Designing a minibinder for a DUF4145 domain-containing protein

How does a small protein hold on to a surface that is partly greasy and partly charged? That was the problem posed by this site on a DUF4145 domain-containing protein from the Telluria group. Its helices displayed leucines and alanines beside acidic side chains and backbone groups, which are costly to take out of water without a polar partner.

The target sequence was: MGGMRPDLLPDQQWKLMLGSFIHEFSRLEAHVFILCARSIGTDDTRKLTFGKRLDRIKASLKQQSPANSEGMLGLLREARGLAEFRNGLLHNTAFHGMGGSAPQMEEMEARLQQLELLLDALALA

The starting minibinder, 65 residues long, was: MSKETFAGAVLYILANSKGQSFEDLVRRLERLFKRAGYDVSREVAEAAVNGEFSAESLLEELEKA

In silico complex, binder last:
């Protein structure tokens, strides 16, 4: 039962889902690292940000144009969206009084589900 | 993720998977479909692993689920 415990208070549920999201996102980072490293090697991959790693994987897919590559490009777009969401979480959590607000529980749940779906898809590869 | 993107991604990944047994791929694909909210039969998962779907025909199958 990944990030939901219905017996918890709403704030506790949100914090549990935040922790789950951060943990699962690190697994996504590992998958993206490996995919990028297959293309440009570990040392060069280590020098890149997550977003730049996605760019390199995307460029490789476009150069080779394998069958159904548009589906994989879609997954990379999903990964970028999750990274943007994570960055917003870090800014809002760290700078709560600077005009940002935490996302609602429904959004946290949707993003965690999106992330877990993406991880399951990448696990097939 | 749209059904279109999901169907295409599944086919891409299956075509590029290596070193996994048929049973392992079917089991993992069943789990993936369930997580995506599609109630498809094991036969659909087996057909996908066997390469029996195009992106369009898989999308049509997912529309029925």
């Amino acid at each position: 039962m990944g990030g939901m415990r219905p017996d918890l208070l709403p704030d506790q549920q949100w914090k549990l889902m935040l922790g789950s999201f951060i943990h699962e996102f690190s697994r996504l980072e590992a998958h993206v690292f490996i995919l990028c490293a297959r293309s440009i090697g570990t040392d060069d991959t280590r020098k890149l940000t997550f977003g730049k790693r996605l760019d390199r994987i995307k460029a490789s897919l476009k150069q080779q144009s394998p069958a159904n590559s548009e589906g994989m490009l879609g997954l990379l777009r999903e990964a970028r969206g999750l990274a943007e969401f994570r960055n917003g979480l870090l800014h809002n959590t760290a700078f709560h009084g600077m005009g940002g607000s935490a996302p609602q529980m429904e959004e946290m749940e949707a993003r965690l589900q999106q992330l877990e779906l993406l991880l399951d898809a990448l696990a097939l590869a | 993720m749209s059904k279109e993107t999901f169907a295409g991604a599944v086919l891409y990944i299956l075509a590029n998977s290596k070193g996994q047994s048929f049973e392992d791929l079917v089991r993992r694909l069943e789990r993936l479909f369930k997580r995506a909210g599609y109630d498809v039969s094991r036969e659909v998962a087996e057909a996908a692993v066997n390469g029996e779907f195009s992106a369009e025909s898989l999308l049509e199958e997912l529309e029925k689920a």

Every structure here was computed, so take each effect on binding as a prediction rather than a measurement.

In the starting model, the binder's first helix lay against the target around Gly71, Met72 and Leu75 and reached its last residues, Leu124 and Ala125. The binder's second helix ran past the target's Glu116, Leu117 and Asp120. Each candidate was made from the running best and compared with it.

The first candidate changed methionine 1 to tyrosine, and the binder was predicted to bind far less readily. Met1, in the binder's opening loop, had rested on the target's Leu75 and Glu78. With tyrosine, no reliable arrangement of the complex emerged. A rigid ring may have fitted that spot less well than a flexible chain.

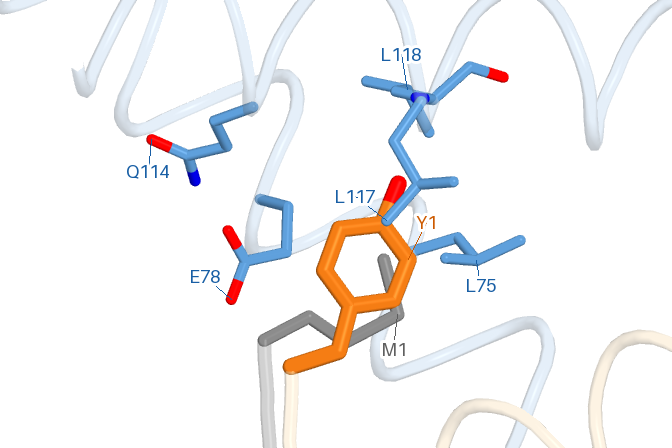
Methionine 1 (gray) to tyrosine (orange), with target residues in blue, including Leu75, Glu78 and Leu117. In every panel, a dashed line is a polar contact in that particular model; only those that persist from model to model count as bonds in the text.

After tyrosine 12 to asparagine and arginine 28 to asparagine, the binder showed a loss in predicted affinity. Tyr12, on the first helix, had lain against the target's Leu61, Pro66, Asn68, Ser69 and Met72. Arg28, on the second, had touched the target's Leu124 and hydrogen-bonded to its Ala123 backbone. The variant could not be placed with confidence, and neither edit could be blamed alone.

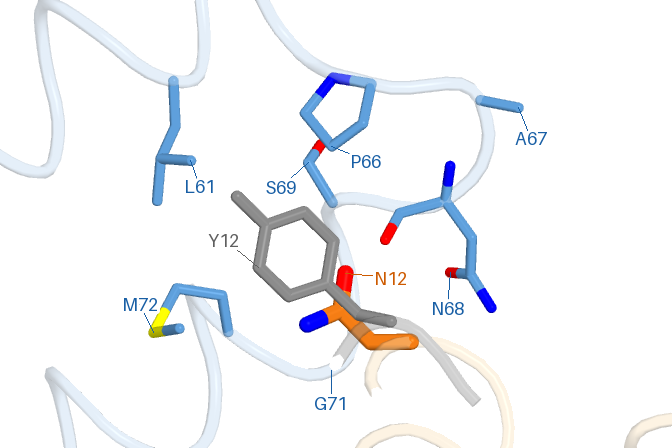
Tyrosine 12 to asparagine, near the target's Leu61, Pro66, Asn68 and Met72.

When lysine 18 to arginine and arginine 28 to lysine were modeled together, the complex was stabilized. Loop position 18 had no consistent contact before or after. Lys28 still touched the target's Leu124 but lacked the hydrogen bond to its Ala123. Among other changes, the binder's Asn16 gained a hydrogen bond to the target's Ala67 backbone. These trades did not clearly explain the gain or single out either edit, and both were carried forward.

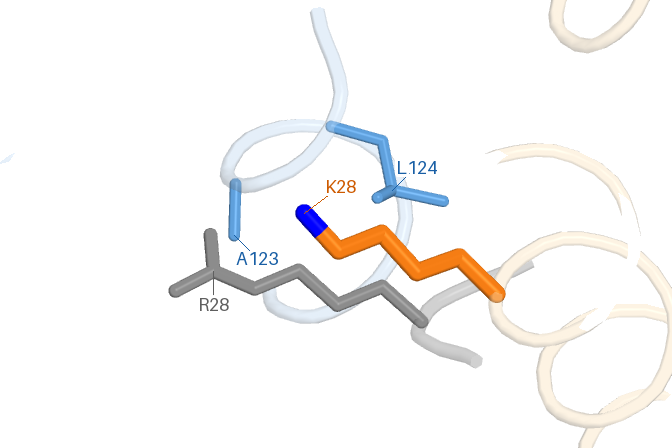
Arginine 28 to lysine, beside the target's Ala123 and Leu124.

Next came glycine 8 to glutamine with leucine 11 to asparagine, a candidate expected to bind much worse. On the first helix, Gly8 had only grazed the target's Asn68 and Gly71, while Leu11 had leaned on that same asparagine. The new model was too uncertain to read. Crowding at position 8 or lost nonpolar surface at 11 could each have been responsible.

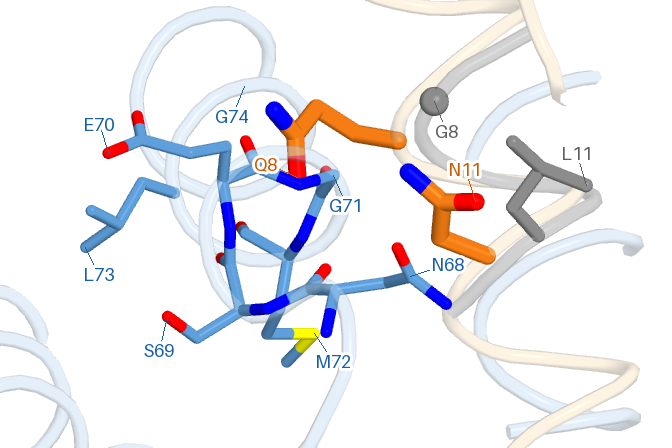
Glycine 8 to glutamine and leucine 11 to asparagine, overlaid on the earlier pose near the target's Asn68, Gly71 and Met72.

On the next prediction, methionine 1 to phenylalanine with lysine 28 to glutamate made binding far weaker. Met1 had touched the target's Leu75, Glu78 and Leu117, and Lys28 the target's Leu124; now there was no trustworthy binding geometry. The ring echoed the earlier tyrosine, but an acid near the negative end of the target's last helix might also have been unwelcome. The two effects could not be separated.

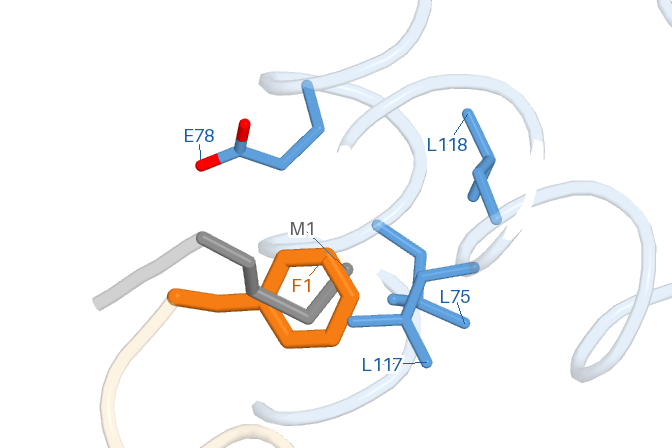
Methionine 1 to phenylalanine, with the target's Leu75, Glu78, Leu117 and Leu118.

With tyrosine 12 to isoleucine, the modeled binder engaged the target far less readily. In the running best, the ring had spanned the target's Asn68, Ser69, Gly71, Met72 and Ala125. Isoleucine kept only Asn68, and the binder shifted on the site. A short, branched side chain apparently made a poor substitute for a broad, flat one.

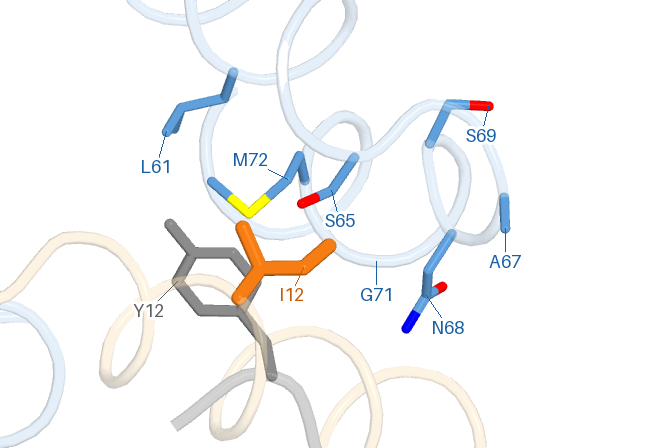
Tyrosine 12 to isoleucine, near the target's Asn68, Ser69, Gly71 and Met72.

After tyrosine 12 to glycine, predicted affinity was roughly level with the running best. Glycine merely brushed the target's Asn68 and Met72, but the binder moved, bringing its Ile13 onto the target's Leu75 and its Ser17 into a hydrogen bond with the target's Leu124 backbone. So the ring was not indispensable: perhaps having no side chain allowed an alternative fit that isoleucine did not. Tyrosine stayed.

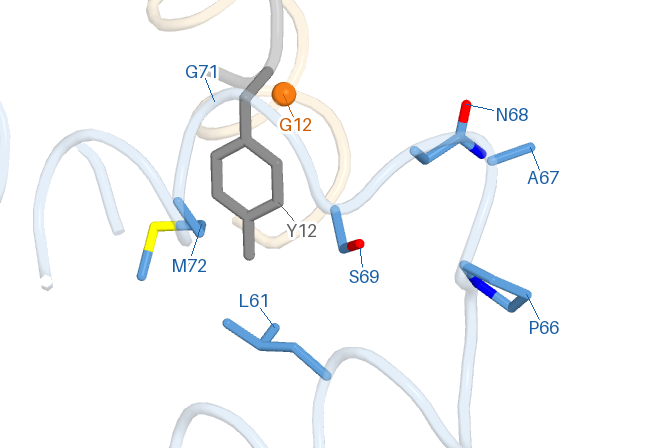
Tyrosine 12 to glycine, near the target's Leu61, Pro66, Asn68 and Met72.

When serine 57 to glutamate was modeled, the complex was greatly stabilized. Position 57 sat on the binder's fourth helix, and neither residue made lasting contact with the target. Elsewhere, the binder's Ala9, Tyr12 and Ile13 picked up the target's Gly71, Leu61 and Met72, respectively, while some other contacts lapsed. Glutamate generally suits a helix better than serine, so it may have steadied the fold, but no direct contact explained the result. The edit joined the running best.

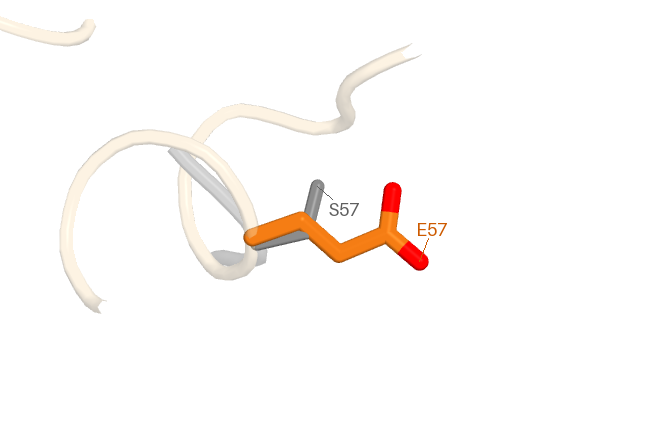
Serine 57 to glutamate, with the old binder overlaid on the new pose and no target residue near enough to draw.

As for alanine 9 to serine, that candidate was expected to bind about the same. Both side chains sat on the first helix against the target's Gly71 and Leu75. The added hydroxyl found no new partner and seemed small enough to be tolerated. Alanine was retained.

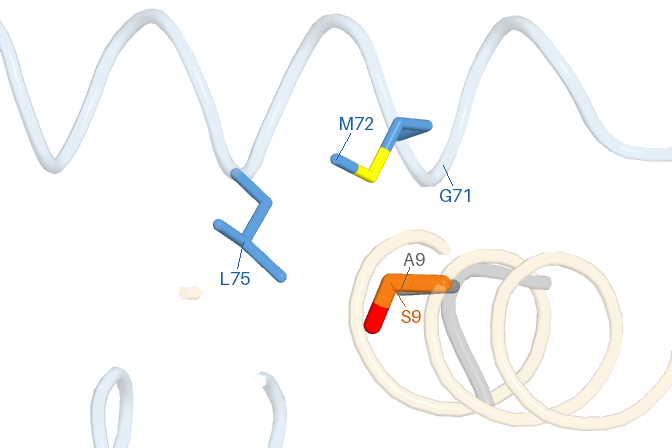
Alanine 9 to serine, with the target's Gly71, Met72 and Leu75.

Changing arginine 35 to alanine made predicted binding far weaker. From the second helix, Arg35 had lain along the target's Leu117 and formed salt bridges with its Glu116 and Asp120. Alanine scarcely reached that surface, and a new contact between the binder's Ala36 and the target's Leu117 did not compensate. The likely lesson was that this acidic patch favored a long, positively charged side chain.

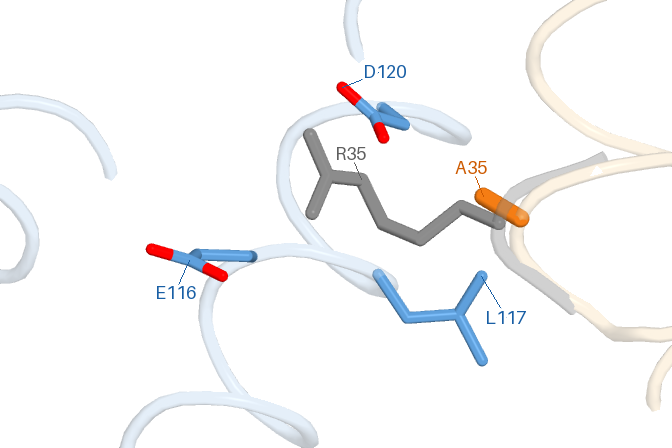
Arginine 35 to alanine, with the target's Glu116, Leu117 and Asp120.

With isoleucine 13 to arginine, the binder was computed to bind much less readily. Ile13, on the first helix, had nestled among the target's Met72, Ala121, Leu124 and Ala125. Arginine reached the target's Leu75, Leu122 and Leu124, and even hydrogen-bonded to the backbone of Leu122. However, the binder's Arg18 and Gln20 lost hydrogen bonds to the end of the target chain, and holding a charge among leucines was probably costly.

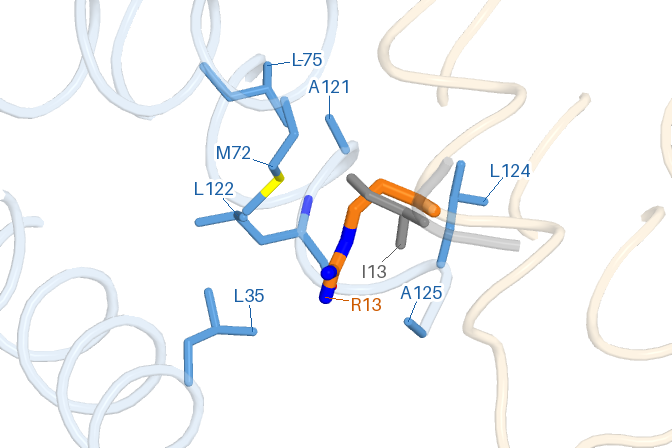
Isoleucine 13 to arginine, among the target's Met72, Leu75, Leu122 and Leu124.

After tyrosine 12 to methionine, the binder showed a large loss in computed affinity. Both residues touched the target's Asn68 and Met72, but methionine exchanged the target's Leu61 and Pro66 for its Gly71 and Ala125. The binder shifted, and its Ile13 came off the target's Met72. Like isoleucine, methionine may have been unable either to mimic the ring or to allow the fit that glycine found.

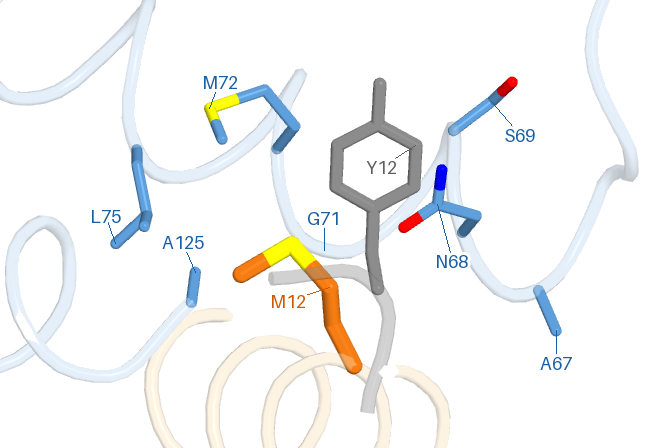
Tyrosine 12 to methionine, near the target's Asn68, Gly71, Met72 and Ala125.

When isoleucine 13 to phenylalanine was modeled, the complex was strongly destabilized. The ring kept all of isoleucine's partners and added the target's Leu75 and Leu122, while the binder's Ala9 lost touch with that Leu75. The contacts alone did not account for so large a drop. The ring may simply have been too bulky for the space.

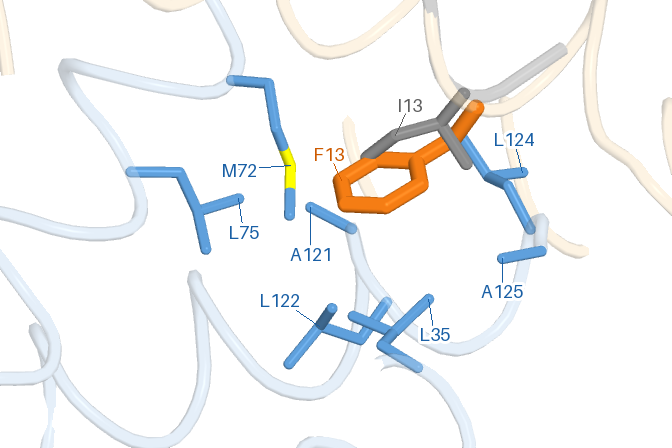
Isoleucine 13 to phenylalanine, among the target's Met72, Leu75, Ala121 and Leu122.

Then came isoleucine 13 to leucine, and this candidate was predicted to bind better. Leucine kept the target's Met72, Ala121 and Leu124 and traded its Ala125 for Leu122. The backbone of the binder's Asn16 also gained a hydrogen bond to the target's Arg38. Arginine and phenylalanine had reached Leu122 too, so leucine's advantage presumably lay in doing so without charge or extra bulk. The edit was carried forward.

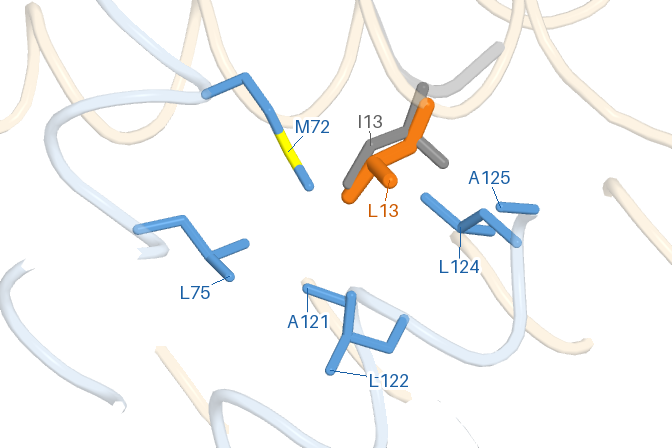
Isoleucine 13 to leucine, among the target's Met72, Ala121, Leu122 and Leu124.

On the following prediction, glutamine 20 to lysine made binding little different. From a binder loop, Gln20 had hydrogen-bonded to the backbone of the target's Ala123 and Leu124; lysine simply rested against the latter. The binder's Lys28 also lost a hydrogen bond to the target's Ala123, and the binder's Arg35 its salt bridge to the target's Glu116. Why these losses cost so little was unclear. Glutamine remained.

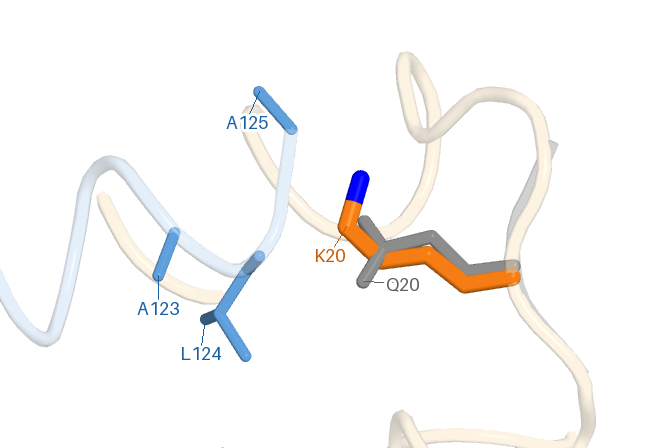
Glutamine 20 to lysine, beside the target's Ala123, Leu124 and Ala125.

With leucine 14 to valine, the binder was expected to bind much as before. Either residue, on the first helix, touched the target's Leu124, which suggested that the smaller nonpolar side chain was enough. The edit was not adopted.

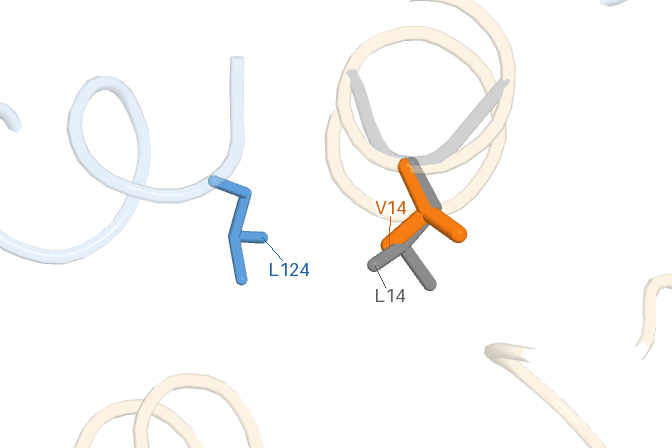
Leucine 14 to valine, beside the target's Leu124.

After alanine 9 to glycine, modeled affinity was about on a par with the running best. Alanine's contacts with the target's Gly71 and Leu75 faded to a light touch, while the binder's Met1 and Thr5 settled onto that leucine, possibly making up the difference. All three small residues tried here fared alike, and alanine stayed.

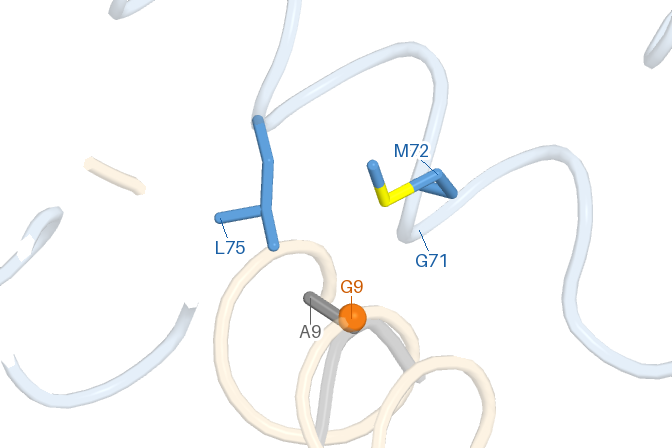
Alanine 9 to glycine, with the target's Gly71, Met72 and Leu75.

When serine 54 to threonine was modeled, the complex was essentially unaffected. This binder loop position had no persistent contact with the target in either form, so the extra methyl group probably had little to act on. Serine was kept.

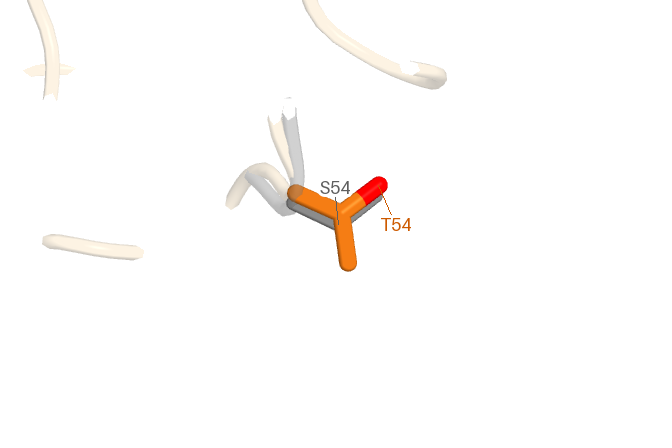
Serine 54 to threonine, with no target residue near enough to draw.

The best design overall therefore carried isoleucine 13 to leucine, lysine 18 to arginine, arginine 28 to lysine and serine 57 to glutamate. It was predicted to bind far better than the start, and its interface was modeled with confidence.

Its sequence was: MSKETFAGAVLYLLANSRGQSFEDLVRKLERLFKRAGYDVSREVAEAAVNGEFSAEELLEELEKA

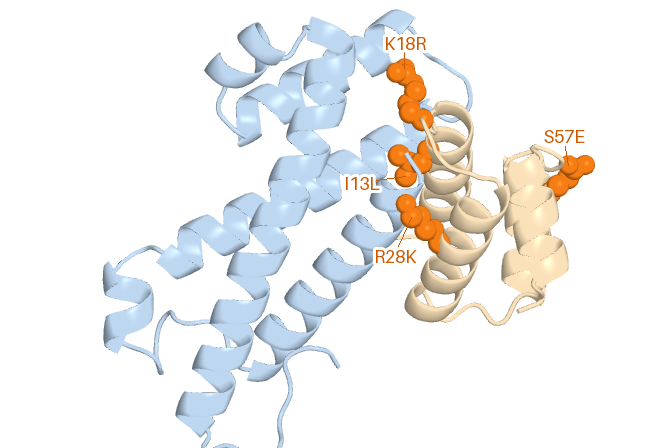
The whole final complex, with the target pale blue, the binder pale orange and the side chains that differ from the start as orange spheres.

So what did this target want from a binder? The predictions favored a nonpolar center with polar edges. At the center, binder position 13 did best with leucine, facing the target's Met72, Ala121, Leu122 and Leu124, while the binder's Leu14, Leu25 and Leu29 gathered around that last leucine. At one edge, the models favored a long, positive side chain at binder position 35, with arginine facing the target's Glu116 and Asp120. At another, the binder's Ser17, Arg18 and Gln20 hydrogen-bonded to the backbone at the target's end, although lysine served about as well at 20.

Along the binder's first helix, the predictions supported tyrosine at 12, with glycine a comparable alternative in a shifted pose, and tolerated small residues at 9 and valine at 14. They also favored keeping methionine at 1 and, away from the interface, strongly favored glutamate at 57. They argued against a ring at position 1, isoleucine or methionine at 12, arginine or phenylalanine at 13, the pairing of glutamine at 8 with asparagine at 11, and cutting Arg35 back to alanine.